The target is Immunity protein 22 from Clostridiaceae, possibly a single domain of it.

Target sequence: MNTKRIYEFLEKQGLDEIDEIEYKEKIAVFNFVYTFDEAEIEAAKAYANDNYEDKGEDVWYDEYFLPYLVDIAVDNVKDIVEDLAEEFDLNFDFVTYELDRNFFEQCEFVLVVSDKDVQFDIDKVLDDLEL

Starting nanobody, numbered sequentially along the chain: EVQLVESGGGLVQTGDSLRLSCAASGSPNALRRAAWFRQAPGKQRELVARVTGLGKTYYADFAKVRFTISRDTAKQTVYLQMSSLRPEDTAVYYCAVEGIYGTYWGQGTQVTVSS

Predicted starting complex, target first:
Amino acid sequence: MNTKRIYEFLEKQGLDEIDEIEYKEKIAVFNFVYTFDEAEIEAAKAYANDNYEDKGEDVWYDEYFLPYLVDIAVDNVKDIVEDLAEEFDLNFDFVTYELDRNFFEQCEFVLVVSDKDVQFDIDKVLDDLEL
Amino acid sequence: EVQLVESGGGLVQTGDSLRLSCAASGSPNALRRAAWFRQAPGKQRELVARVTGLGKTYYADFAKVRFTISRDTAKQTVYLQMSSLRPEDTAVYYCAVEGIYGTYWGQGTQVTVSS
């Protein structure tokens, strides 16, 4: 597994603040953010406005706005990582941190990849690294 | 298991500065997503500041000018430097580590700002 080439692939796809976290020889861990553009933010606002039925600010954020943004980020990162895994012949799994109404411009991810013949449990990796 | 111990709280006067410290046990990675929260009497706990793995910082509006979060990885410590303190800043201040599965909290340190 060539972690430098994996890093460069992720960077080329527009993911930001990419950091490799040391773990094990055949299992690599990456921390990065997906940064929303203005159109994505405006779409999430429009979605929340159309659906929250005037049920208050907490419903607007927690049930509509933030989940919409998280879905965008997860869908886009999944597409990128599936392409990565196919190109480099890897197993992968990833998770996201909770998105906050006060700091929603970026969604933060942890990606775990391994050589195809190596299995891992992302929950164990996260626990071992205290992420 | 991450354990967090805050220190540096106390009674100060309006306009004073105060530095809170939070010592963390465990892996150096434990502090990648660290934060300070505060809770005034009768209010909900609110975010003050957050620092990410690459050192990017985020602040609540009330803290943006007057408070600074920082991290010393070698000491496994997160700091909150507070300046120009006001009576409204009176609260219990909590250190937190925001993991994937949930937040680990310190016990809190009382900050009281007298006029």

All structures and binding effects described here are computed, and none has been measured.

What does Lys56→Tyr do in the binder's CDR2 loop?

Prediction: Modelled binding is about the same, so the starting design remains the baseline. Lysine forms a salt bridge with target Glu17 and a hydrogen bond to target Gln106. Tyrosine keeps the hydrogen bond and rests against the target's Glu17, Val33, Phe103 and Gln106. The added packing may roughly offset the lost charge pair.

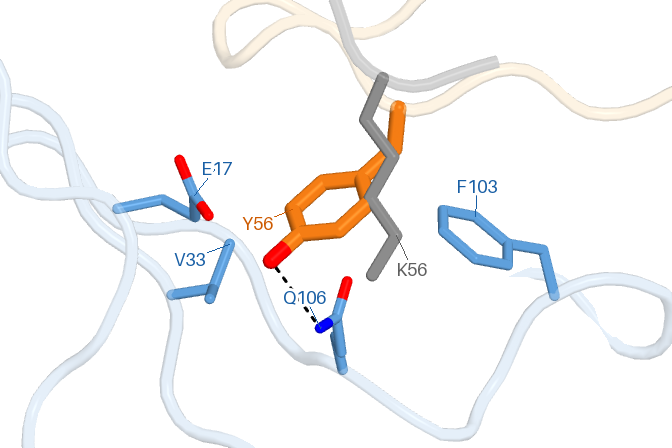
Lys56→Tyr, with the old side chain in gray, the new one in orange, and target Glu17, Val33, Phe103 and Gln106 in blue. These views use one predicted model apiece and draw its polar contacts as dashes; the text counts only contacts that most of the models share.

How does the binder respond to Gly99→Ser in CDR3?

Prediction: The change is computed to be neutral and is set aside. Glycine only grazes target Tyr97 and Leu131, and serine does likewise, probably because it is too short to reach much further.

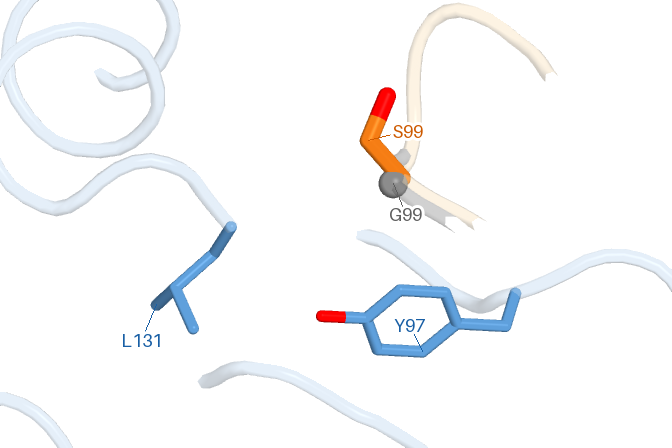
Gly99→Ser beside target Tyr97 and Leu131.

What about Tyr101→Ile, further along CDR3?

Prediction: This variant is far less likely to bind, by the model, and tyrosine stays. Binder Tyr101 hydrogen-bonds to Asp123 and leans on Leu126, both in a target helix. Isoleucine is hydrophobic but lacks the ring and the hydroxyl. The variant cannot be placed reliably on the target, so its contacts are unknown.

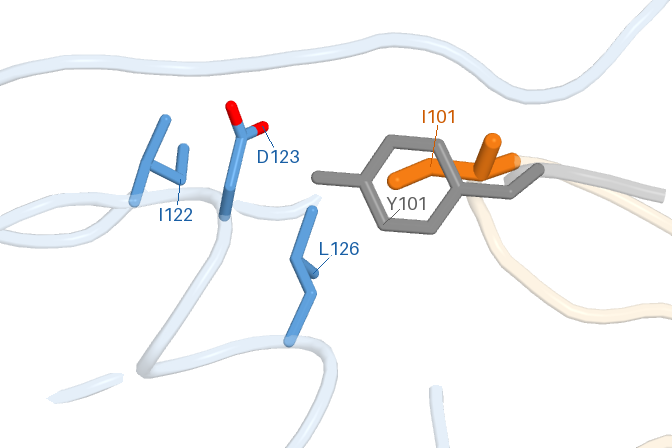
Tyr101→Ile laid onto the baseline pose, with target Ile122, Asp123 and Leu126.

What happens with Arg50→Tyr in CDR2?

Prediction: The change is computed to be strongly unfavorable and is dropped. Arginine makes a salt bridge with Asp100 in a target loop, while the tyrosine variant has no dependable binding geometry. The missing charge, trouble accommodating a rigid ring, or both could be responsible.

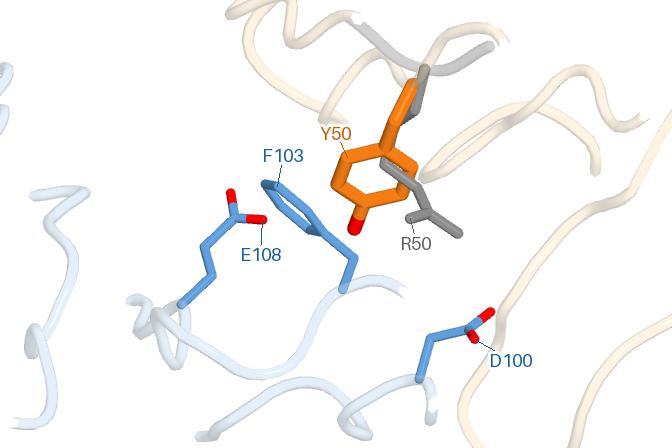
Arg50→Tyr with target Asp100, Phe103 and Glu108.

How does Tyr101→Ser fare in CDR3?

Prediction: Binding becomes much less likely in the model, so the baseline holds. Again no trustworthy pose emerges. Serine has a hydroxyl but little reach or surface. Taken with the isoleucine result, this suggests that the site suits a side chain able both to cover target Leu126 and to bond with target Asp123.

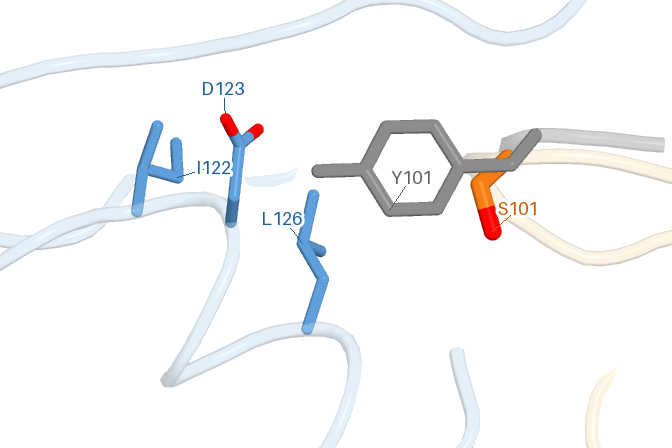
Tyr101→Ser overlaid on the baseline pose, near target Ile122, Asp123 and Leu126.

What does Gly99→Lys do in CDR3?

Prediction: The design is predicted to bind more tightly and becomes the baseline. Where glycine hardly met the target, lysine lies along its Glu130 and Leu131 and forms a salt bridge with that glutamate. Length and positive charge both plausibly suit this acidic end of the target. Binder Ser27 also gains a hydrogen bond to Glu130, and binder Ile100 now touches target Thr96.

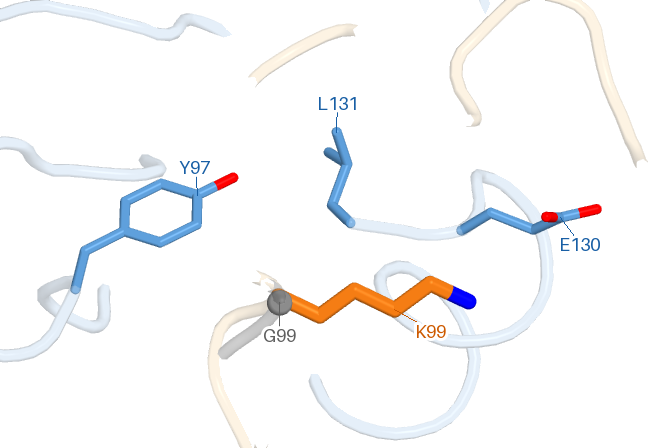
Gly99→Lys with target Tyr97, Glu130 and Leu131.

And Lys99→Ala at the same position?

Prediction: Weaker binding is expected, so lysine is kept. Alanine only brushes target Tyr97 and Leu131. Lysine's packing and salt bridge disappear, along with the hydrogen bond binder Ser27 had gained, supporting the idea that reach matters here.

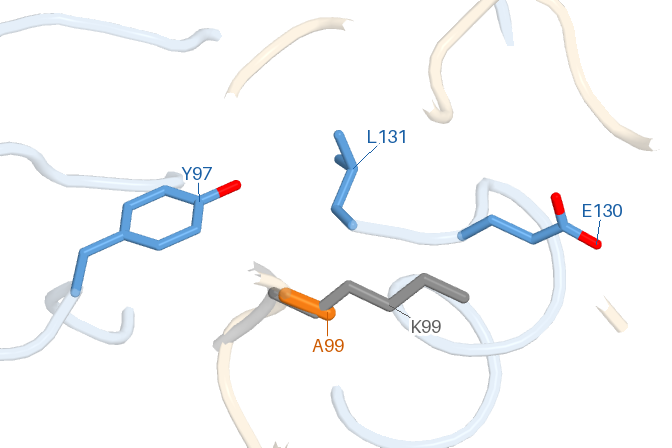
Lys99→Ala beside target Tyr97, Glu130 and Leu131.

What comes of Ala30→Val in the binder's CDR1?

Prediction: This step is computed to be favorable, and Val30 joins Lys99 in the baseline. Alanine scarcely reaches target Glu130, whereas valine's branched side chain sits against it. The snugger fit seems to outweigh two losses at that glutamate: the packing from binder Ser27 and the salt bridge from binder Lys99.

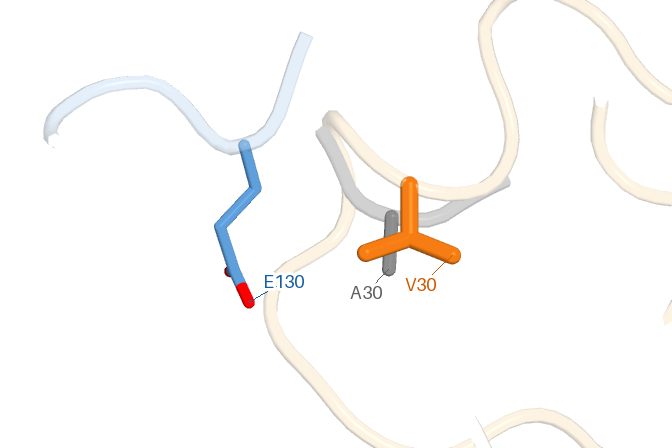
Ala30→Val next to target Glu130.

What is the effect of Arg50→Asn in CDR2?

Prediction: Computed binding hardly moves, and the baseline keeps arginine. The salt bridge to target Asp100 goes, leaving asparagine in faint contact with target Phe103. Elsewhere, binder Asn29 meets target Leu131, while the binder's Glu98 comes near the target's like-charged Glu98. These contacts do not readily explain the even result.

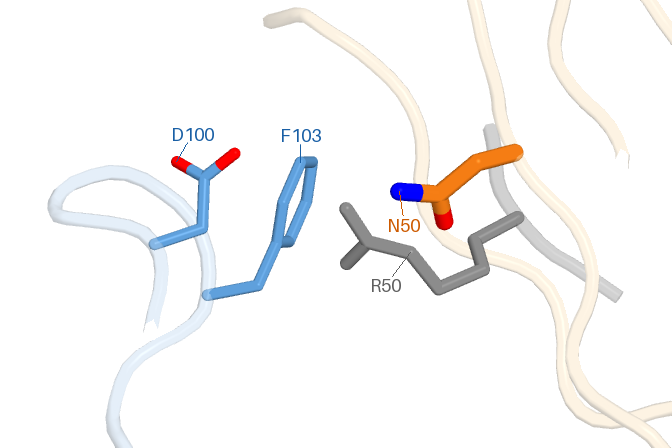
Arg50→Asn with target Asp100 and Phe103.

Where does Lys56→Ser in CDR2 lead?

Prediction: Tighter binding is predicted, and Ser56 is carried forward. In the current baseline, lysine merely rests against target Glu17, without its earlier salt bridge. Serine makes a hydrogen bond there instead. Binder Arg32 also gains packing against target Asn31, and binder Arg33 bonds to the backbone of target Glu98. A compact donor may let this face of the binder settle more comfortably.

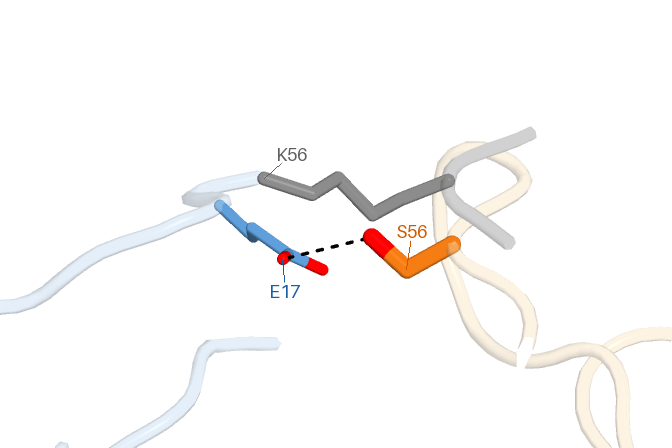
Lys56→Ser beside target Glu17.

How does Ser27→Arg play out in CDR1?

Prediction: The variant is predicted to bind more weakly and is not adopted. Serine hydrogen-bonds to target Glu130 through both backbone and side chain. Arginine keeps the backbone bond, adds a salt bridge and packing there, and reaches target Asp127 and Asp128. However, binder Arg33 loses its bond to the backbone of target Glu98. That loss, or the cost of pinning down a flexible side chain, may contribute, but the richer local contacts leave the result unexplained.

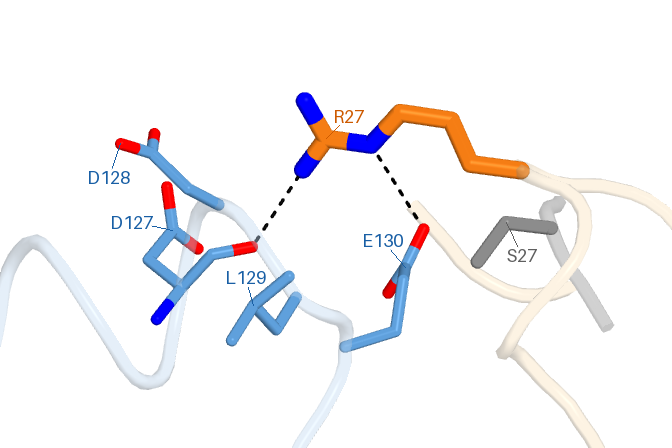
Ser27→Arg with target Asp127, Asp128, Leu129 and Glu130.

What follows from Val30→Tyr, also in CDR1?

Prediction: The model makes binding far less likely, so valine stays. Both side chains lie against target Glu130. With tyrosine, though, binder Ser27 trades a hydrogen bond to that residue for packing, and binder Arg33 loses its bond to the target backbone. Since valine also outperforms alanine, the position appears to prefer moderate bulk.

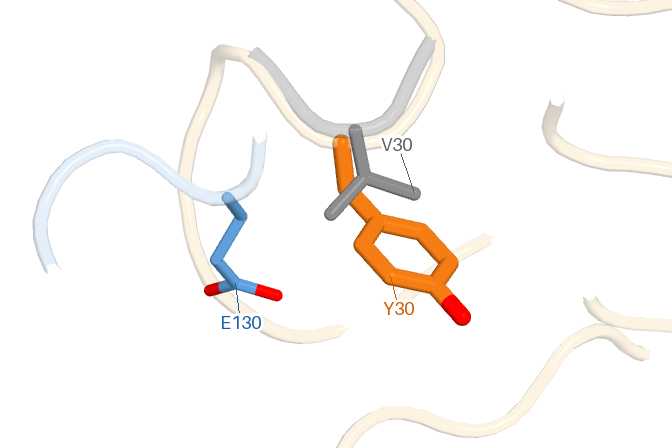
Val30→Tyr next to target Glu130.

What does the model make of Gly26→Gln in CDR1?

Prediction: It is computed to be highly unfavorable, and glycine is retained. Glutamine turns a glancing contact with target Glu130 into real packing, while binder Arg33 loses its bond to target Glu98. The contacts hardly account for so large a drop. Perhaps the loop relies on a backbone shape that glycine adopts more easily.

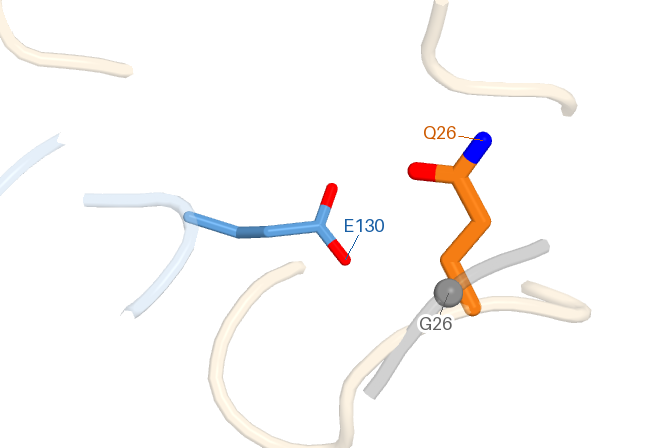
Gly26→Gln beside target Glu130.

What does Arg50→Asn do now that the binder carries Ser56?

Prediction: This time the design is expected to bind more weakly, so arginine remains. Asparagine gives up the salt bridge and only skims target Asp100. Binder Arg33 gains packing against target Glu108 but loses its bond to target Glu98. That bond was not there to lose in the earlier attempt, which may be why the same change now has a cost.

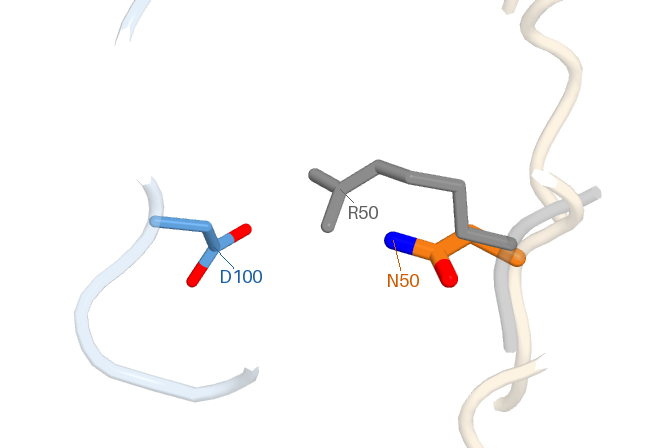
Arg50→Asn near target Asp100.

How does Lys99→Pro affect CDR3?

Prediction: The step is computed to be unfavorable and leaves the baseline unchanged. Lysine's packing against target Glu130 and Leu131 gives way to marginal contact with target Tyr97 and Leu131, and binder Tyr101 stops packing against target Asp123. Lysine has no salt bridge in this baseline, so lost reach is a plausible cause, perhaps compounded by proline's stiff backbone.

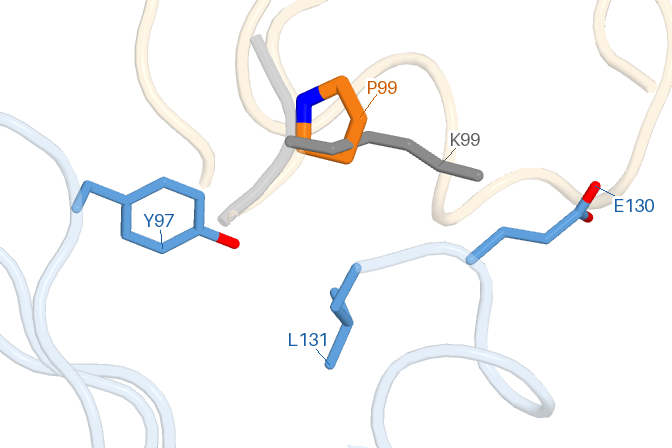
Lys99→Pro with target Tyr97, Glu130 and Leu131.

What happens with Asn29→Met in CDR1?

Prediction: Much weaker binding is predicted, and the change is discarded. Asparagine hydrogen-bonds to the backbone of target Leu129. Methionine's side chain cannot donate such a bond and only grazes target Glu130. Binder Ser27 loses its bonds to Glu130, and binder Arg33 its bond to target Glu98. Although binder Lys99 regains its salt bridge, the disrupted hydrogen bonds seem to matter more.

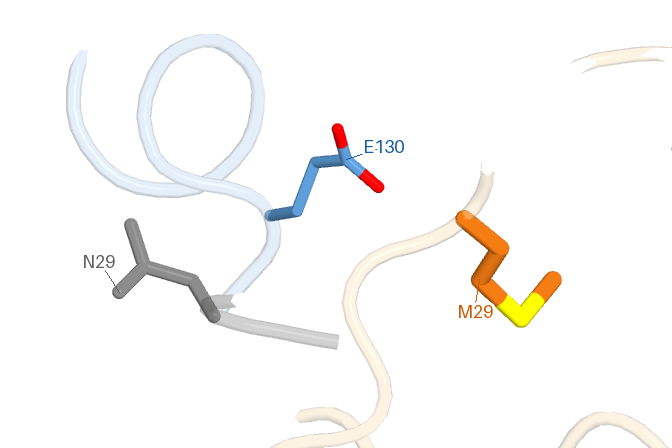
Asn29→Met near target Glu130, with the old binder laid onto the new pose.

The best design overall carries Ala30→Val + Lys56→Ser + Gly99→Lys. It is predicted to bind far more tightly than the starting nanobody, with a confidently modelled interface.

Final sequence: EVQLVESGGGLVQTGDSLRLSCAASGSPNVLRRAAWFRQAPGKQRELVARVTGLGSTYYADFAKVRFTISRDTAKQTVYLQMSSLRPEDTAVYYCAVEKIYGTYWGQGTQVTVSS

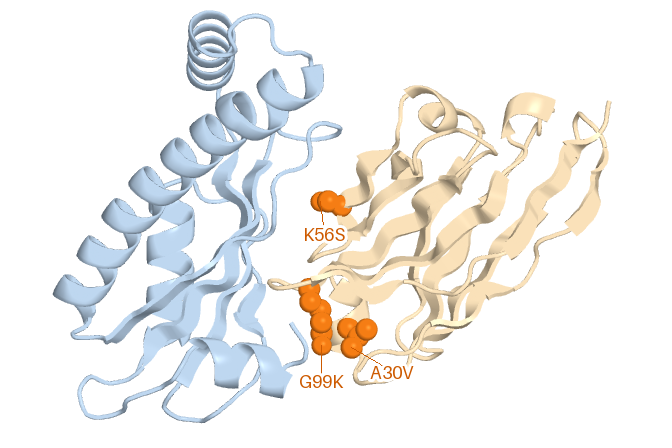
The final complex, with the target in pale blue, the binder in pale orange, and binder Val30, Ser56 and Lys99 as orange spheres.

The predictions favor a binder that holds the target's C-terminal end with both CDR1 and CDR3. In CDR1, that means small polar side chains, Ser27 and Asn29, bonding to target Glu130 and Leu129, with the modestly sized, hydrophobic Val30 alongside. In CDR3, it means the long Lys99 across target Glu130 and Leu131, and the ring and hydroxyl of Tyr101 at target Leu126 and Asp123.

On the other side of the site, the model prefers a short hydrogen-bond donor at binder position 56, facing target Glu17, together with the positive Arg50 opposite target Asp100. Binder Arg32 and Arg33 pair with target Asp19 and Glu108, binder Tyr58 meets target Phe103, and binder Ile100 covers the hydrophobic patch of target Val95, Tyr97 and Leu126. Those four positions are never varied, so their importance is inferred from contacts alone.

The predictions argue against short side chains or proline at binder position 99, isoleucine or serine at 101, and tyrosine at 50. They also disfavor enlarging CDR1 with Gln26, Arg27, Met29 or Tyr30. Each of these brings a new contact somewhere, yet each loses existing hydrogen bonds and is predicted to bind more weakly.